# Side chains at the interface of a minibinder and a nucleoside 2-deoxyribosyltransferase

The starting design is an 80-residue helical minibinder, and the modelling cannot say with confidence how it sits on its target, a nucleoside 2-deoxyribosyltransferase from the Parcubacteria group. All structures here, and all judgments of whether a substitution strengthens, weakens or maintains binding, are computed rather than measured.

Target sequence: MNLMKIAISGNVYMLPDIMEVQEELENKGYEVVPTFEFLDQLSEKDEAKKEENRASFFEKLKTSDALLVLNKSLKDGKEDYISGSSFLEMGFAHALGKKIYLLQGIPEVTYKDEIMAMSPIVLNGNLNDIK

Starting binder sequence: SKKAEIRRLFELAEDALRAVINAGGDFKKTKEDVLKIMEADKSGNPLVLKLIKKLKKAKTVEDIILALNDFMNDIKAAQK

Backbone model:
């Protein structure tokens, strides 16, 4: 059995999705670590707090085996949306040699090739494919 | 279902957190907007009622944020 520690990329605006995915992964035996704190997100205009949040993300990612990006489609029609923050987190995970999972597919955007170059593993909603 | 109710409660929490962010640190606006969201829920859910009591006693924006954090932890525990 391969124990994995999974960092989840998301923000306060995805709270129900984050909580559902975290609970499902924990029920499967994974250790799940959010890459941000909800209270810290509420203080994002505070420059000192913003810097502290970024440092906390790096430490959580370093100690994790994988990053899971919750790239759900937005209400405005953007499919499999990857936020700028998630894209940055993917870049760091790739540089650290961590596995990158996308909950959904790869978005059809002009920078799709840059996303594919990070070798993400597409789950298409199936969390059972995390190995 | 239990799963649907848990998701609904997290959706309420998200709406409240958006209101905190949009209020920009104004205590009176934060308290009014968050209470309006929570009091619109007529389900009688005990976690919501507990949060409303805490919100009515809140004296700072930090009190409101901590009450919302407690609410989210209570929902997480109910997922069990």
């Amino acid at each position: 059995m391969n124990l994995m520690k999974i960092a989840i990329s998301g923000n306060v605006y995805m709270l129900p999705d984050i909580m559902e995915v975290q609970e499902e992964l924990e029920n499967k035996g994974y250790e799940v670590v959010p890459t941000f704190e909800f209270l810290d997100q509420l203080s994002e205009k505070d420059e000192a707090k913003k810097e502290e949040n970024r440092a906390s993300f790096f430490e959580k990612l370093k100690t994790s085996d994988a990053l899971l990006v919750l790239n759900k489609s937005l209400k405005d029609g953007k499919e499999d949306y990857i936020s700028g923050s998630s894209f940055l987190e993917m870049g760091f995970a790739h540089a650290l040699g961590k596995k990158i999972y996308l909950l959904q597919g790869i978005p059809e955007v002009t920078y799709k090739d840059e996303i594919m170059a990070m070798s993400p593993i597409v789950l298409n909603g199936n969390l059972n494919d995390i190995k | 279902s239990k799963k649907a109710e848990i998701r609904r409660l997290f959706e309420l929490a998200e709406d409240a957190l958006r209101a905190v962010i949009n209020a920009g640190g104004d205590f009176k606006k934060t308290k009014e907007d968050v209470l309006k969201i929570m009091e619109a829920d007529k389900s009688g859910n005990p976690l919501v009622l507990k949060l409303i009591k805490k919100l009515k006693k809140a004296k700072t924006v930090e009190d409101i944020i901590l009450a919302l954090n407690d609410f989210m932890n209570d929902i997480k525990a109910a997922q069990k």

Each variant is built from the best design so far, the incumbent, and compared with it. Substitutions are always in the binder.

## Along helices 1 and 4

Engineered into the starting design, R18F is predicted to loosen binding to the target. It trades a flexible, positively charged side chain on helix 1 for an aromatic ring. Neither version has a reliable placement on the target, so no contact explains the loss.

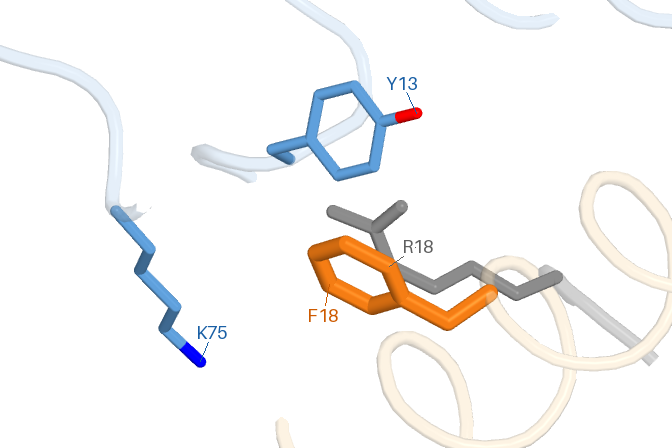
R18F near target Y13 and K75, with the old side chain in gray, the new one in orange and target residues in blue. These views use one predicted model apiece and draw its polar contacts as dashes; the description keeps to bonds found in a majority of the models.

A13S/K76L is a predicted loss for binding. Helix 1 gains a hydroxyl at position 13, while helix 4 exchanges a charge for a hydrophobic side chain at 76. The binding mode remains uncertain, and the two effects cannot be separated.

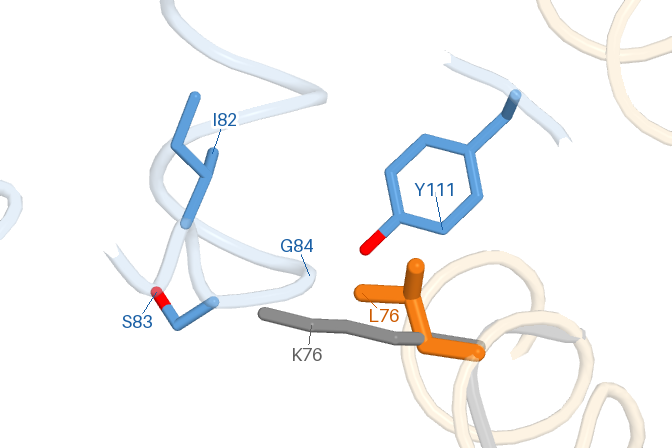
K76L, with the old binder laid onto the new pose, beside target I82, S83, G84 and Y111.

The L17F substitution compromises modelled affinity for the target. This helix 1 position stays hydrophobic but becomes bulkier and flatter. The ring may be harder to accommodate, though there is no dependable structure to check that against.

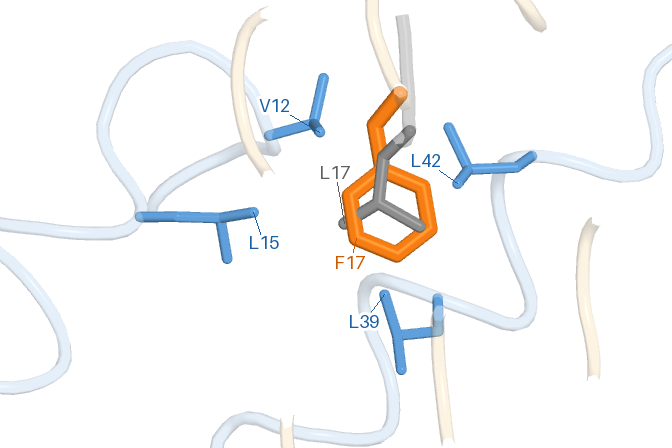
L17F with target V12, L15, L39 and L42.

As far as binding the target goes, E11F is computed to be detrimental. Replacing an acid on helix 1 with a ring adds hydrophobic surface, yet the binder still finds no definite seat, and the cause of the decline is unclear.

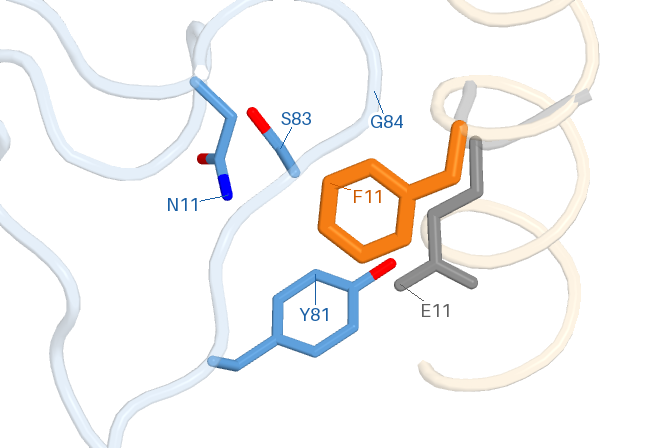
E11F, with the old binder superimposed on the new pose, beside target N11, Y81, S83 and G84.

N69M is expected to leave the binder holding the target less tightly. A short polar amide on helix 4 becomes a longer, nonpolar thioether, again with no trustworthy contacts to interpret.

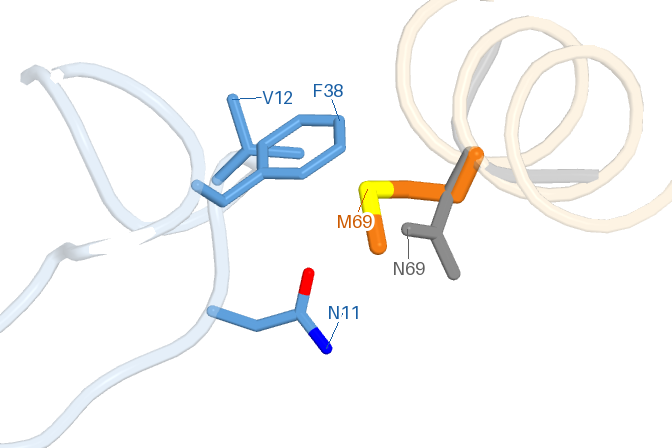
N69M, with the old binder overlaid on the new pose, beside target N11, V12 and F38.

The prediction classes Q79N as affinity-reducing. The amide near the end of helix 4 survives, but its tether is one methylene shorter. Reach may therefore matter here, although both poses are too uncertain to show it.

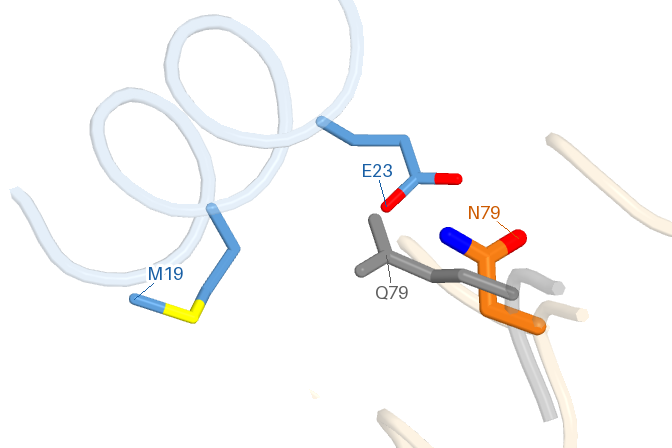
Q79N with target M19 and E23.

## The target surface from L15 to L42

Introduced into the incumbent, which is still the starting design, F10Y roughly preserves predicted binding. This variant does have a credible pose, with Y10 on helix 1 lying against target L15, P16 and M19. An aromatic ring suits those nonpolar side chains, but the added hydroxyl brings no clear advantage, so F10 stays.

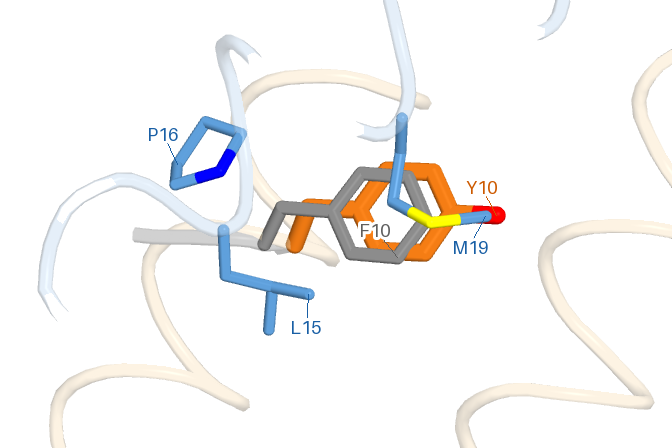
F10Y with target L15, P16 and M19.

M72F is a computed gain for binding. Where the incumbent has no settled orientation, this variant rests F72, on helix 4, against target M19, F36 and F38. A rigid ring plausibly fits this hydrophobic, partly aromatic patch better than a flexible methionine. The variant becomes the incumbent.

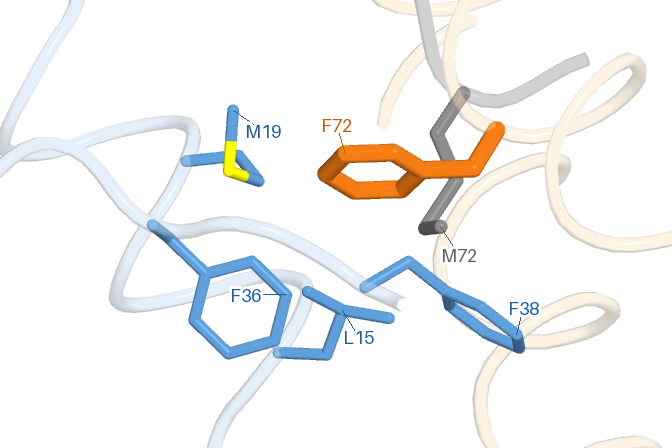
M72F with target L15, M19, F36 and F38.

The I65M substitution boosts predicted affinity for the target. Two turns earlier on helix 4, I65 touches target L42, whereas the longer, unbranched methionine reaches both L39 and L42. Nearby packing shifts too: binder F72 gains target L15 and releases F36, and binder L68 leaves target F38. The benefit could come from reach, from removing a branch next to the helix backbone, or from this resettling. M65 is carried forward.

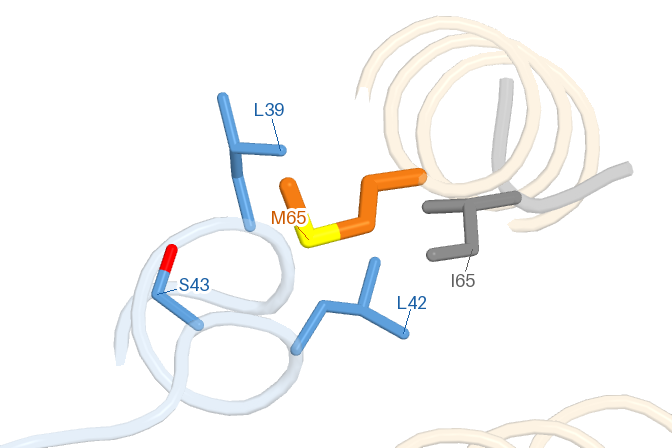
I65M with target L39, L42 and S43.

## Helix 1 and the target's V12–Y13 loop

For binding the target, F10L/E14S is predicted to be strongly detrimental. Binder L10 keeps the partners of F10, target L15, P16 and M19, but offers them less surface. Binder E14 lies against target Y13 and L15 and hydrogen-bonds to the L15 backbone. S14 still touches L15, but loses Y13 and bonds to the backbone of target V12 instead.

On helix 4, L68 regains target F38 and F72 regains target F36, without rescuing the variant. Thinner packing along helix 1 is a reasonable explanation, though neither substitution can be blamed individually.

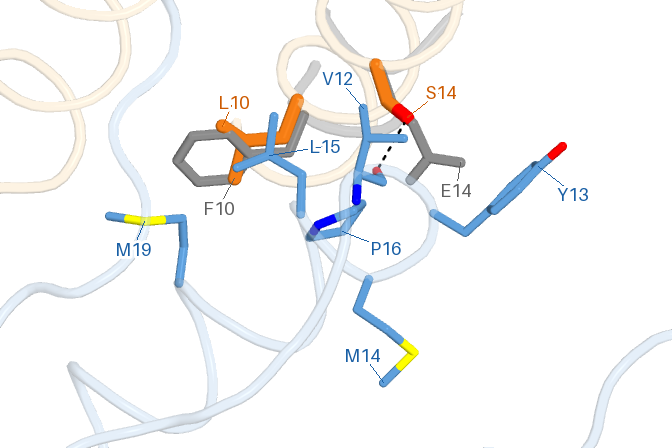
F10L/E14S with target V12, Y13, M14, L15, P16 and M19.

R18I is expected to leave the binder gripping the target far less tightly. In the incumbent, R18 leans on target Y13, a natural partner for arginine's long chain and flat, charged tip. With isoleucine there, the complex no longer has a well-defined arrangement, which suggests that the arginine helps to position this version of helix 1.

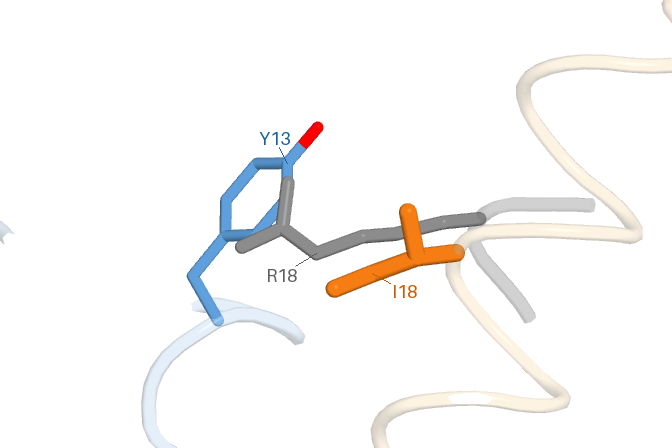
R18I with target Y13.

E14I is classed by the computation as sharply affinity-reducing. An isoleucine side chain cannot reproduce the glutamate's hydrogen bond to the backbone of target L15, and it may fit less well against Y13. These remain inferences, because the variant cannot be placed reliably. The incumbent is still M72F/I65M.

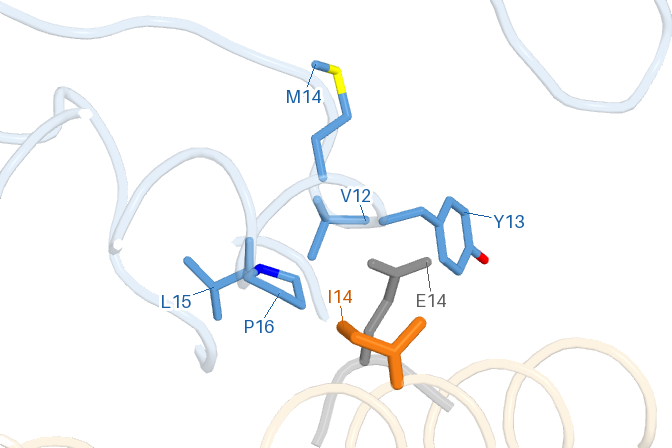
E14I with target V12, Y13, M14, L15 and P16.

Engineered into the incumbent together, E14R/R18I tightens modelled binding. Binder R14 gives up the backbone hydrogen bond but stretches across target Y13, L15 and now P16, while binder I18 meets target V12 as well as Y13. Elsewhere, binder L68 and N69 come against target F38, binder F72 recovers target F36, and binder F10 loses target L15.

Since R18I alone fares so poorly on the same incumbent, its effect evidently depends on its neighbor one turn away. Perhaps an arginine at 14 takes over the job of covering target Y13, allowing a compact hydrophobic residue at 18. E14R is not tested alone, so whether I18 adds anything is unknown. Both substitutions are carried forward.

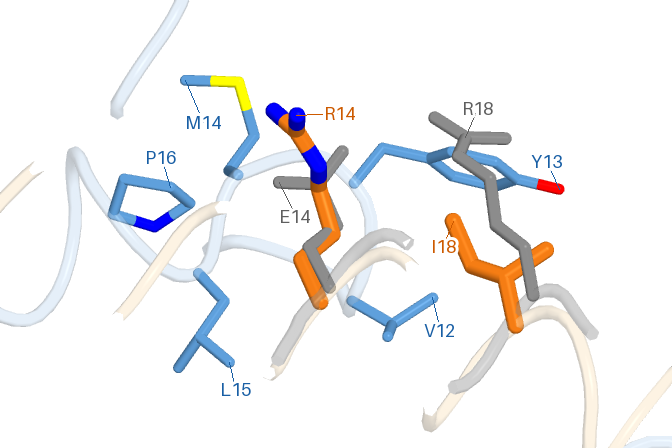
E14R/R18I with target V12, Y13, M14, L15 and P16.

R14V is a large predicted loss for binding. Valine retains target L15 but no longer reaches Y13 or P16. New contacts from binder F10 to target L15 and from binder Q79 to target M19 do not compensate. A short, branched side chain seems a poor replacement for one that spans the patch.

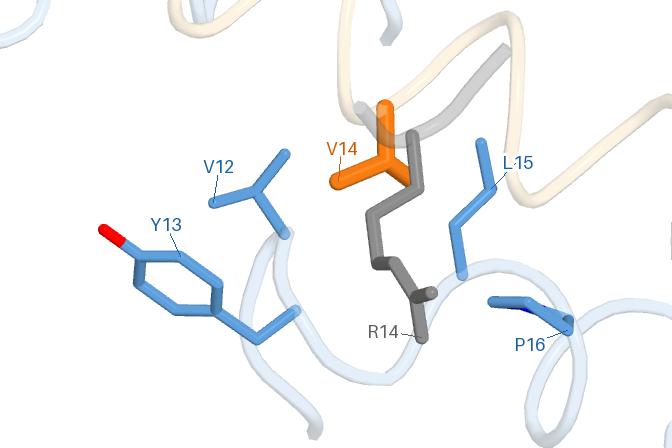
R14V with target V12, Y13, L15 and P16.

The R14S substitution compromises computed affinity, though less severely than R14V. Serine also keeps target L15 and loses Y13 and P16, and binder N69 parts from target F38. The serine hydroxyl, however, hydrogen-bonds to the backbone of target V12, which may soften the loss. R14 stays.

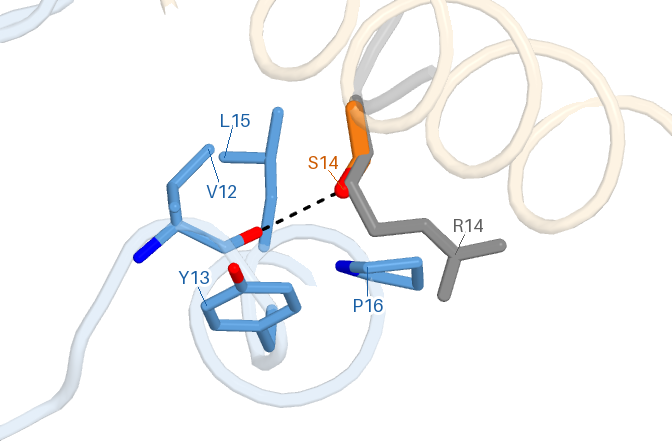
R14S with target V12, Y13, L15 and P16.

## Helix 4 beside target L42

As far as predicted binding goes, M65Q is beneficial. In the current incumbent, M65 touches only target L42, and glutamine does the same, so the contacts do not explain the improvement. One possibility is that the site is partly exposed, letting glutamine's methylenes rest on the leucine while its amide faces water. Q65 is kept.

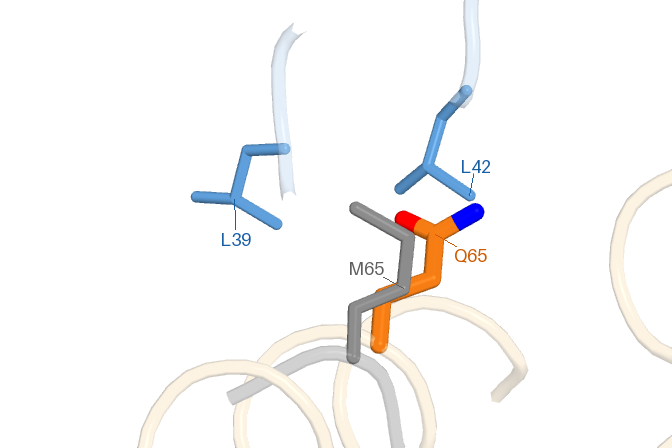
M65Q with target L39 and L42.

## The interface as a whole

The best design overall carries E14R/R18I/I65Q/M72F relative to the start. It is predicted to bind far better than the starting design, through a confidently modelled interface.

Final binder sequence: SKKAEIRRLFELARDALIAVINAGGDFKKTKEDVLKIMEADKSGNPLVLKLIKKLKKAKTVEDIQLALNDFFNDIKAAQK

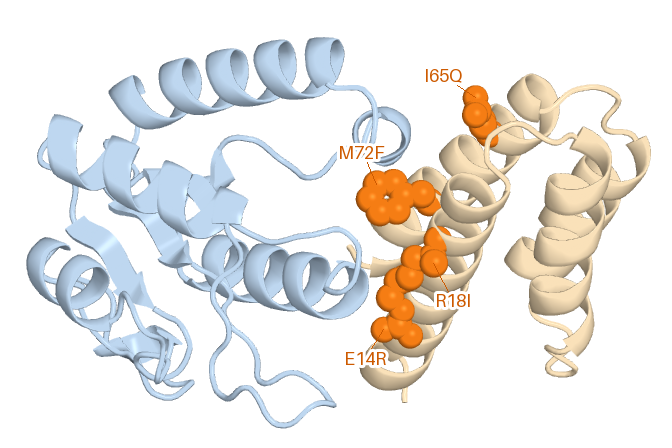
The final complex, with the target in pale blue, the binder in pale orange and the side chains that differ from the start as orange spheres.

The predictions favor a hydrophobic center supplied by helices 1 and 4. Position 72 does better with an aromatic ring than with methionine, and F72 lies against target L15, M19, F36 and F38. Binder F10 covers target L15, P16 and M19, and tyrosine does about as well in the starting background. Binder L17 meets target V12, F38, Q41 and L42, supported by binder V20 on target L42 and binder L68 on target F38.

Beside the target's Y13 loop, the models favor a long side chain at binder position 14, best of all arginine paired with isoleucine at 18. At position 65, next to target L42, they prefer unbranched side chains, with glutamine ahead of methionine and methionine ahead of isoleucine. Charged residues flank the center: binder R7 forms salt bridges with target D17 and E20, despite lying near target K72, and binder K80 pairs with target E23 and E26. No variant tests those pairings. Binder Q79 hydrogen-bonds to the backbone of target M19, a bond that asparagine might be too short to make.

The predictions argue against short or β-branched residues at 14, and against isoleucine at 18 while 14 is still glutamate. More tentatively, because the poses are uncertain, they disfavor phenylalanine at 11, 17 or 18, methionine at 69, asparagine at 79 and the A13S/K76L pair. They reward hydrophobic bulk only where it fits, and favor choosing neighboring helix positions together.